User: Which surface of the target does this 66-residue minibinder cover? The target is a bacterial protein containing the N-terminal domain of the ATP synthase F1 delta/epsilon subunit.

Target: MFGNGKNDSKVESFQLKILSPDKKYFDGEAISVSATNQHGPFDVLAEHTNFFSLLSSGVMVVKTSGGDLPIPMKTGIIKVANHQVIAFVNI

Starting binder: MKEKIRKFEKLFTKVFYIKLKNIVDKGEKFYIELGGNPNYVPITKKTAKPLFKFFRKTKKKLKKLL

Predicted structure:
């Protein structure tokens, strides 16, 4: 049981956009997002170093306060910078 | 429909290409994630080549949709 209440009541989240040329797949707050690049799976959390990654085809999973959201996608790129994460997919 | 693609292309260029070019030109501390930790590799002119190649390929695809 991890009900610790360790004065960390603040949600560790970030703004996330997942976009394709013709569709917006996600635009809101996320606790994490998982994806795959050519070296394997990885996760993005709120306090993350600034990076780009090319994305392999697969399923991105967005974890939100309301649950997990699977987003099938083909190739893309993700940029993680500061408090904002944006992925361009199906490109 | 073409308006959406134009908006996407402008944002993609701003967020990806212009930022990447500035990182390389100015030596900003920014990384490429290569999978697993600590596989962050600093962005340099050399390590950015696959990203620039991806940008050029994507721009060609987007132009075909316009």
């Amino acid at each position: 049981m991890f009900g610790n209440g360790k004065n960390d009541s603040k949600v560790e989240s970030f703004q996330l956009k997942i976009l394709s040329p013709d569709k917006k797949y996600f635009d809101g707050e996320a606790i994490s997002v998982s994806a795959t690049n050519q070296h394997g799976p990885f996760d993005v959390l709120a306090e993350h170093t600034n990076f780009f990654s090319l994305l392999s085809s697969g399923v991105m999973v967005v974890k939100t306060s309301g649950g997990d959201l699977p987003i099938p996608m083909k190739t893309g790129i993700i940029k993680v910078a500061n408090h904002q994460v944006i992925a361009f997919v199906n490109i | 429909m073409k308006e959406k693609i134009r908006k996407f292309e402008k944002l993609f260029t701003k967020v990806f290409y212009i930022k990447l070019k500035n990182i390389v030109d100015k030596g900003e501390k920014f990384y490429i994630e290569l999978g697993g930790n600590p596989n962050y590799v600093p962005i340099t002119k050399k390590t950015a080549k696959p990203l620039f190649k991806f940008f050029r390929k994507t721009k060609k695809k987007l132009k075909k949709l316009l």

Model: It covers a largely hydrophobic face running from the target's Leu19 and Pro21 across Phe88, Ile91 and Ile77 to Phe51 and Phe52. Two binder helices lie on it, and a binder strand pairs with the target's backbone at Asn50 and Phe52. All structures and outcomes here are computed predictions about the interface, not measurements.

User: Each trial alters the binder's parent sequence, meaning the best so far. Is binding gained or reduced with alanine in place of both Phe12 and Phe54?

Model: Predicted binding is greatly reduced. Ala12 keeps the target's Phe88 but loses Ile91. Phe54 rests on the target's Leu54, Gly76, Ile77 and Ile91, a patch Ala54 only grazes. Removing both rings probably leaves hydrophobic surface uncovered.

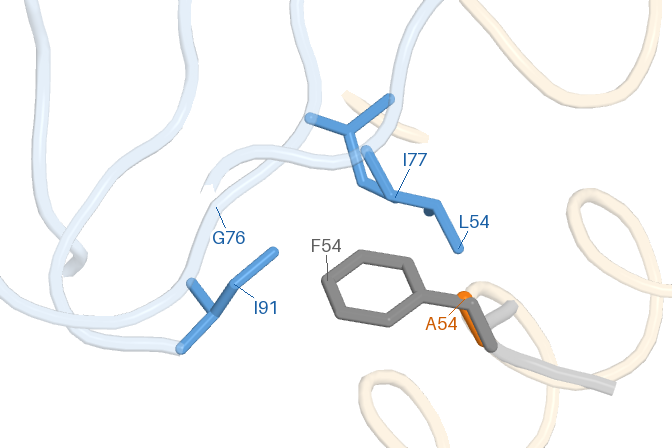
Alanine (orange) in place of Phe54 (gray), with the target's Leu54, Gly76, Ile77 and Ile91 in blue. Here and below, any dashes link polar atoms that lie close in one sampled model; the description keeps to bonds found in a majority of the models.

User: How do you rate histidine in place of Tyr31, with tryptophan in place of Phe54?

Model: The pair hurts predicted binding. His31 keeps the backbone pairing but leaves the target's Phe51, and Trp54, though larger, loses the target's Ile91. Either loss could matter.

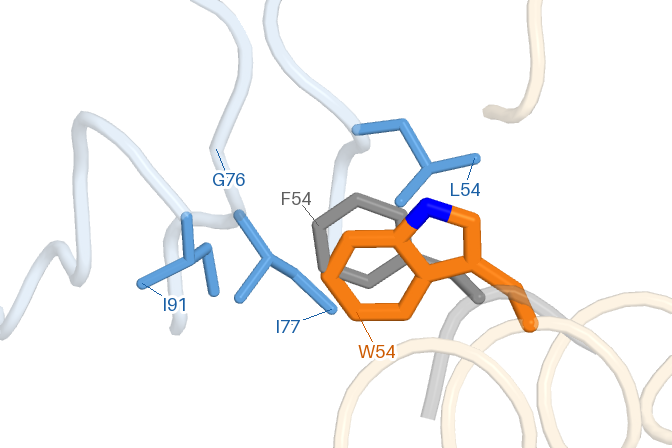
Tryptophan in place of Phe54, near the target's Leu54, Gly76, Ile77 and Ile91.

User: Does the binder attach better with glutamate in place of Val15 and tryptophan in place of Tyr31?

Model: No, it is predicted to attach far less well, and no reliable pose emerges. Val15 lies against the target's Lys79, Ile86 and Phe88. Burying a charge there may be costly, or Trp31 may disturb the strand pairing.

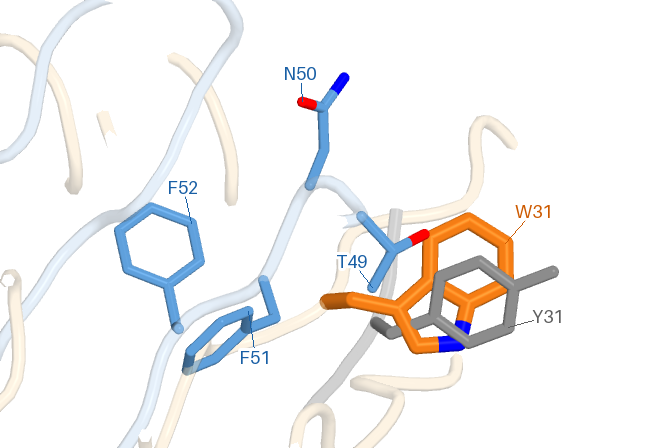
Tryptophan in place of Tyr31, laid onto the parent's pose by the target's Thr49, Asn50, Phe51 and Phe52.

User: Is binding gained or reduced with valine in place of Ile5 and asparagine in place of Phe30?

Model: Reduced, in the prediction. Position 5 brushes the target's Pro21 either way. Phe30, in a loop, spans the target's Asn50, Phe51, Phe52, Lys79 and Ala81, while the small, polar Asn30 keeps only Asn50 and Phe52. That shrinkage is the likelier cause.

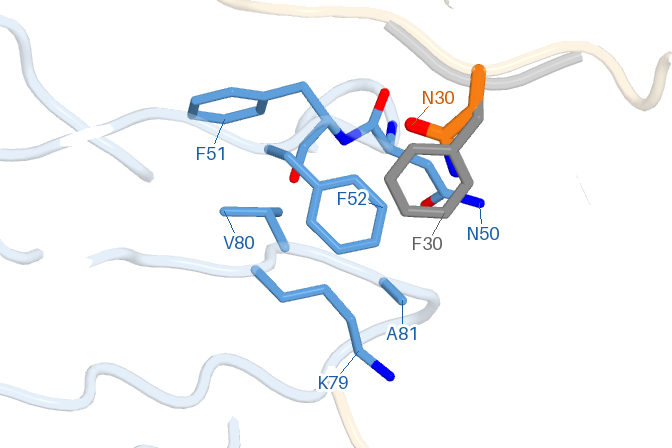
Asparagine in place of Phe30, near the target's Asn50, Phe51, Phe52, Lys79 and Ala81.

User: Rate glutamate in place of Phe30, with arginine in place of Tyr31.

Model: They hurt modelled binding. Both charged residues merely skim the target's Asn50, so the aromatic packing and position 31's backbone hydrogen bonds disappear together.

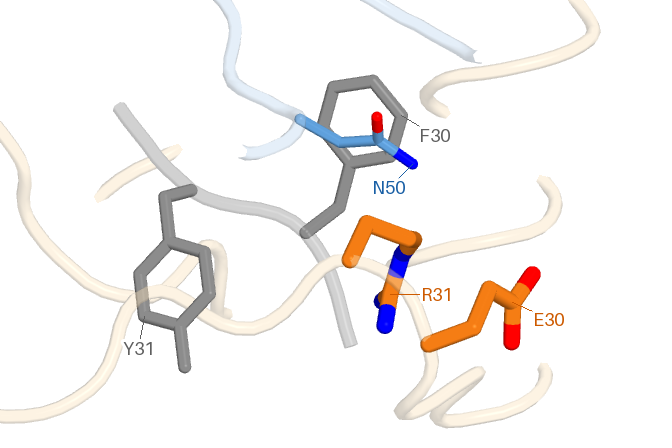
Glutamate and arginine in place of Phe30 and Tyr31, near the target's Asn50, with the old binder laid onto the new pose.

User: Is attachment better with leucine in place of Phe8 and valine in place of Glu33?

Model: No, it is expected to be weaker. In the first helix, Phe8 covers the target's Leu19, Ser20, Pro21, Phe88 and Ile91, but Leu8 reaches only Pro21. Val33 keeps the strand pairing while losing hydrogen bonds to the target's Asn37 and Ser53.

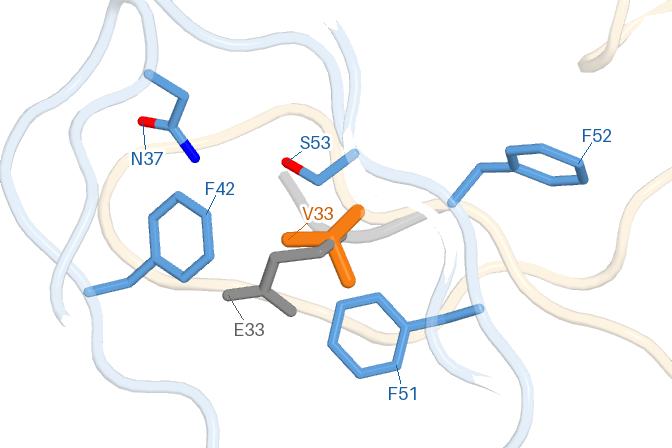
Valine in place of Glu33, near the target's Asn37, Phe42, Phe51 and Ser53.

User: Is binding gained or lost with leucine in place of Glu33 and alanine in place of Thr58?

Model: Gained, by prediction, and both swaps enter the parent sequence. Leu33 also gives up those hydrogen bonds, but it reaches the target's Phe42 as well as Phe51, and such rings plausibly suit a hydrophobic neighbor. Ala58 still touches the target's Ile91, and its share of the gain is unknown.

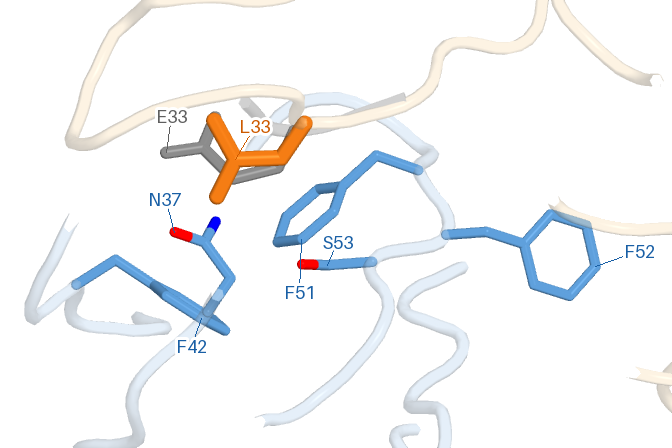
Leucine in place of Glu33, near the target's Asn37, Phe42, Phe51 and Ser53.

User: Do tryptophan in place of Phe16 and alanine in place of Leu33 help or hurt?

Model: They hurt predicted binding badly. Trp16 adds the target's Phe88 to its contacts with Phe52 and Ile77, but Ala33 falls short of the target's Phe42, which may contribute to the drop.

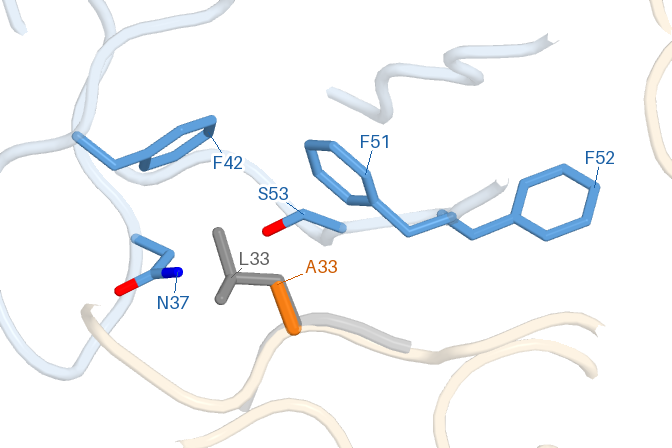
Alanine in place of Leu33, near the target's Phe42, Phe51 and Phe52.

User: Does it attach better with tryptophan in place of both Phe16 and Phe30?

Model: No, far less well in the model. Both rings keep their partners and add more, including the target's Phe88 for Trp16 and Val80 for Trp30. The contacts don't explain this result.

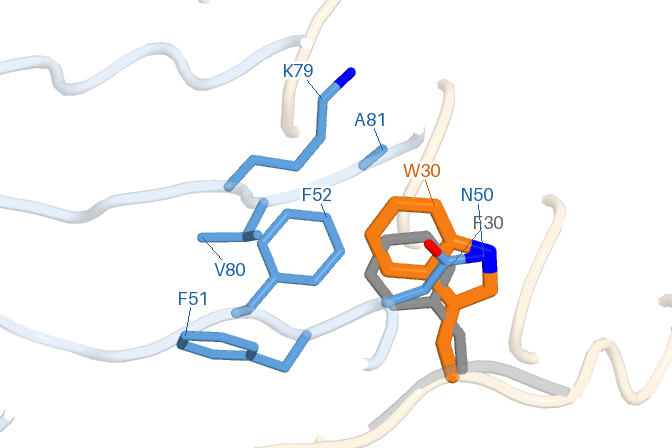
Tryptophan in place of Phe30, near the target's Phe51, Phe52, Lys79, Val80 and Ala81.

User: Is binding gained or reduced with glutamate in place of Leu20 and aspartate in place of Tyr31?

Model: Computed binding is sharply reduced. Glu20 loses a light touch on the target's Phe52, and Asp31 keeps the backbone pairing but leaves the target's Phe51. Charges may be unwelcome beside these rings.

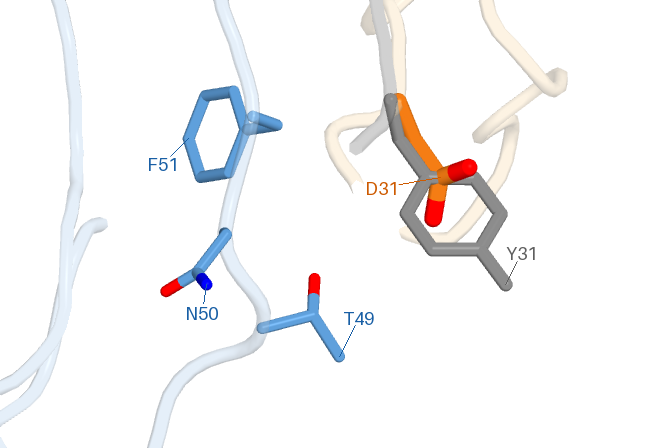
Aspartate in place of Tyr31, near the target's Thr49, Asn50 and Phe51.

User: Rate leucine in place of Phe12, with alanine in place of Val15.

Model: Roughly neutral, as predicted binding goes, so the parent sequence stays. Leu12 still meets the target's Phe88 and Ile91. Ala15 keeps the target's Phe88 and trades packing on Lys79 for a backbone hydrogen bond. Smaller nonpolar residues seem adequate while that coverage survives.

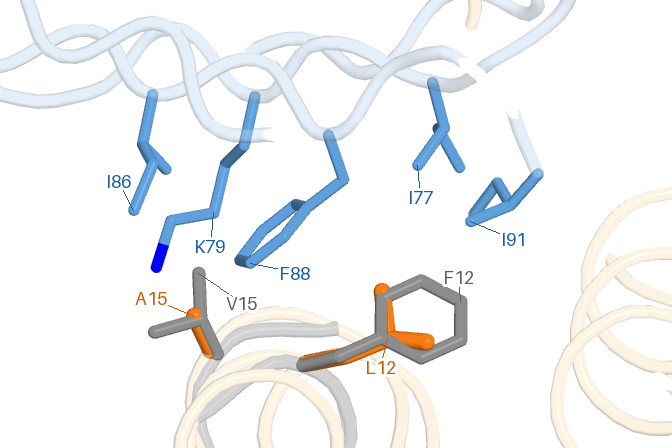
Leucine and alanine in place of Phe12 and Val15, near the target's Lys79, Phe88 and Ile91.

User: Is attachment better with leucine in place of Phe30 and phenylalanine in place of Leu33?

Model: No, it is predicted to be much weaker. Phe33 keeps the target's Phe42 and Phe51, but Leu30 loses Phe51, Lys79 and Ala81. The binder's Tyr31 also loses its backbone bond to the target's Asn50, suggesting a loosened strand.

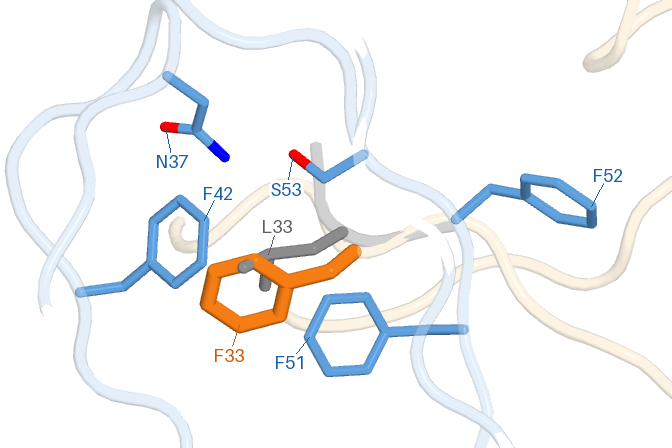
Phenylalanine in place of Leu33, near the target's Phe42, Phe51 and Ser53.

User: Is binding gained or reduced with methionine in place of Leu11 and phenylalanine in place of Tyr40?

Model: Neither; predicted binding is about unchanged, and the parent sequence stays. Met11 extends beyond the target's Phe88 to Leu19 and Ile86, without evident benefit. Phe40 still lies on the target's Thr49 and Phe51, so the hydroxyl looks dispensable.

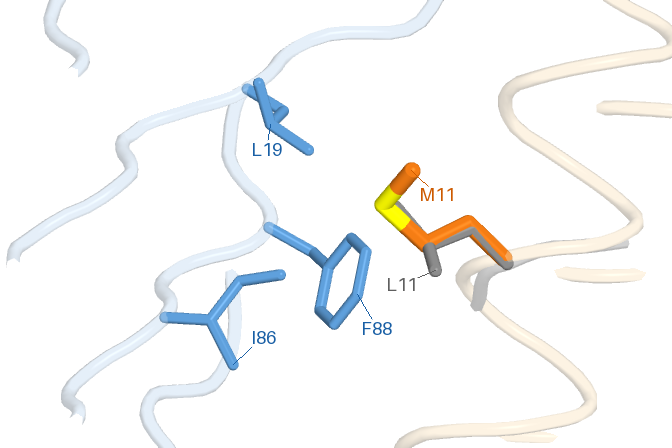
Methionine in place of Leu11, near the target's Leu19, Ile86 and Phe88.

User: How about tyrosine in place of Phe12, with leucine in place of Phe30: helpful or harmful?

Model: Very harmful to modelled binding. Tyr12 keeps the target's Phe88 and Ile91, while Leu30 again misses Lys79 and Ala81. That repeated loss casts suspicion on Leu30, though it never appears alone.

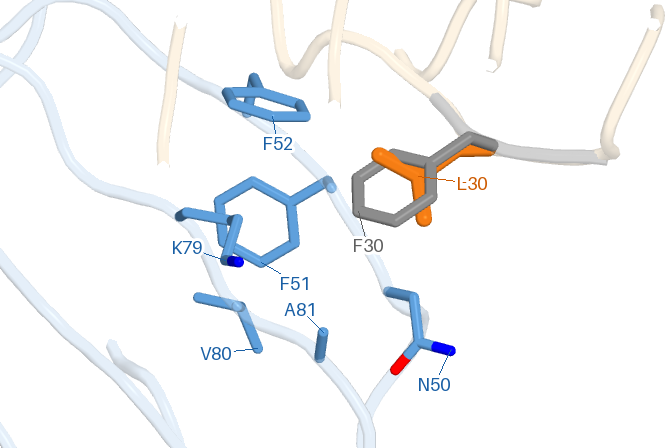
Leucine in place of Phe30, near the target's Phe51, Phe52, Lys79 and Ala81.

User: Does it attach better with histidine in place of Leu51 and threonine in place of Lys61?

Model: No, predicted attachment is far poorer, with no dependable pose. In the second helix, Leu51 sits on the target's Phe52 and Leu54, whereas Lys61 only grazes the target's Ile91. Polar histidine on that greasy patch is the likelier problem.

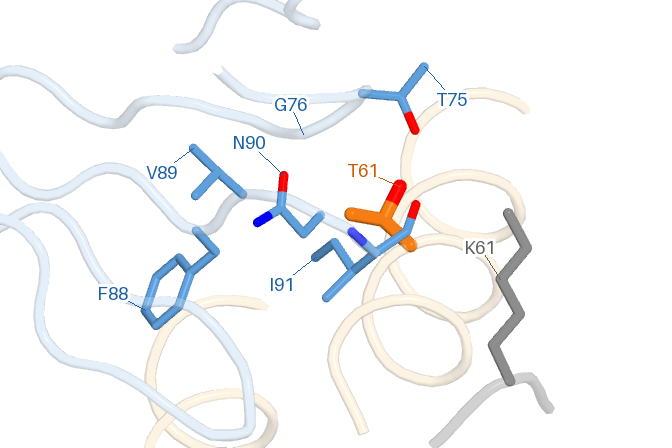
Threonine in place of Lys61, laid onto the parent's pose near the target's Asn90 and Ile91.

User: Is binding gained or reduced with isoleucine in place of Glu9 and tryptophan in place of Phe16?

Model: Gained, the model predicts, and both swaps join the parent sequence. Glu9 has no lasting contact, but Ile9 covers the target's Leu19, Ser20, Pro21 and Phe88, partly taking over from the binder's Phe8. Trp16 adds the target's Lys79, Ile86 and Phe88, and the binder's Arg6 bonds to the backbone of the target's Pro21. Since Trp16 also appears in losing pairs, its value may depend on its partner.

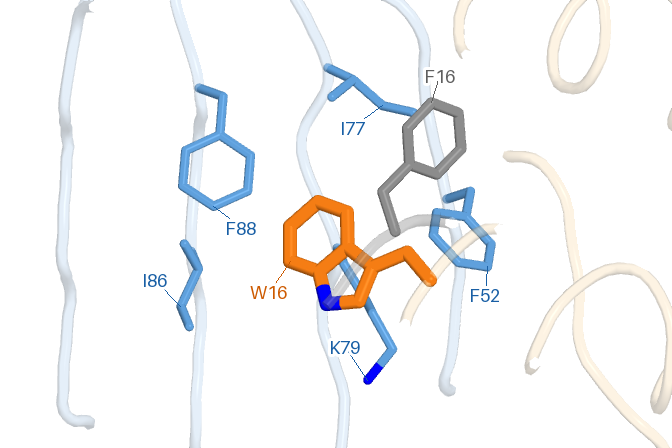
Tryptophan in place of Phe16, near the target's Phe52, Ile77, Lys79, Ile86 and Phe88.

User: Rate glutamine in place of Lys19, with tryptophan in place of Phe30.

Model: They hurt predicted binding severely. Gln19 brushes the target's Lys79, where the binder's Lys19 has no stable contact. The pose shifts, Trp30 loses Phe30's whole site, and the first helix lets go of the target's Asp22 and Lys23.

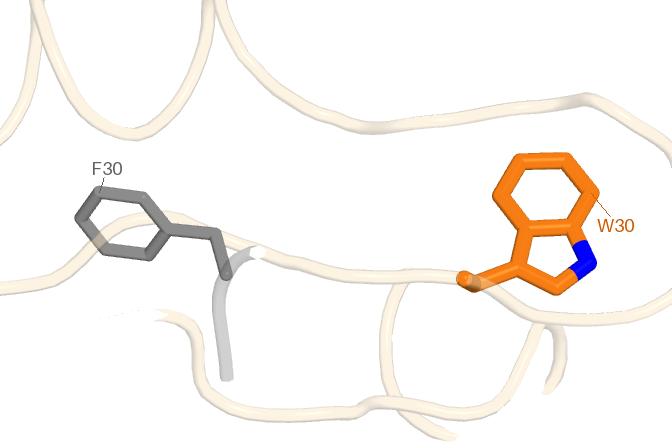
Tryptophan in place of Phe30, with the old binder laid onto the new pose and no target residue close enough to draw.

User: Is attachment better with glutamine in place of Lys19 and valine in place of Ile32?

Model: No, it is expected to be much worse. Gln19 hydrogen-bonds to the target's Lys79, and Val32 loses a faint contact with the target's Phe51. The pose again shifts, with the same losses along the first helix, so the shared Gln19 may be responsible.

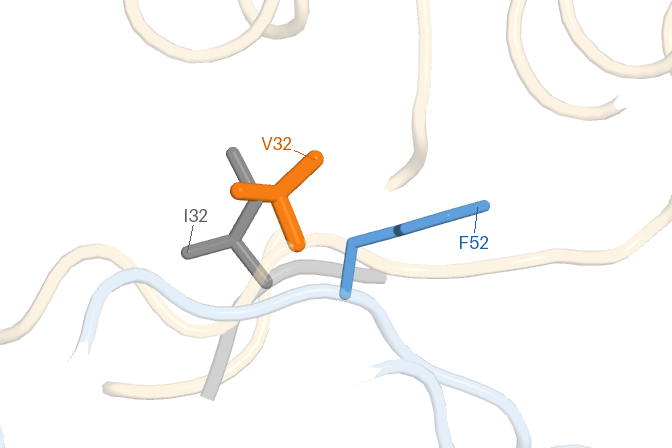
Valine in place of Ile32, near the target's Phe52.

User: Which design comes out best overall?

Model: The one carrying Ile9, Trp16, Leu33 and Ala58. It is predicted to bind far better than the start, with a confidently modelled interface.

Final binder: MKEKIRKFIKLFTKVWYIKLKNIVDKGEKFYILLGGNPNYVPITKKTAKPLFKFFRKAKKKLKKLL

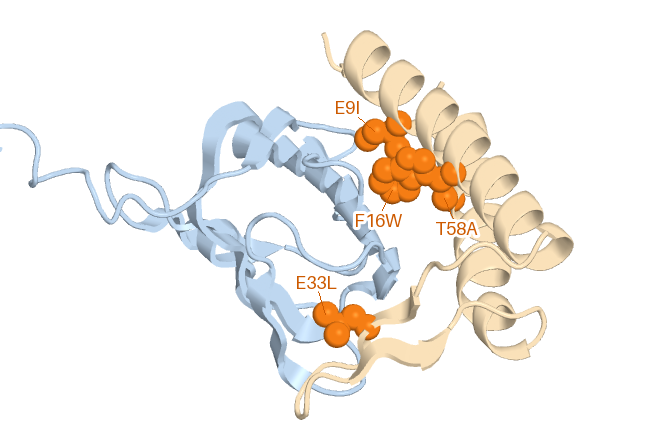
The final complex, with the target pale blue, the binder pale orange and the side chains that differ from the start as orange spheres.

User: What does this target want from a binder?

Model: The predictions favor broad hydrophobic coverage beside a paired strand, though the swaps come in pairs, so single preferences are inferred. On the first helix, they favor Phe8 and Ile9 over the target's Leu19 and Phe88, phenylalanine or leucine at 12, and Trp16, alongside Ile9, bridging the target's Phe52 and Phe88. On the second, they favor Leu51 and Phe54 over the target's Leu54 patch.

Around the strand, they favor Phe30 reaching the target's Lys79 and Ala81, Tyr31 pairing with the target's backbone, and Leu33 against the target's Phe42 and Phe51. They weigh against resizing Phe30 or Phe54, shortening Leu33, glutamine at 19, and charged or polar replacements at binder positions 15, 30, 31 and 51.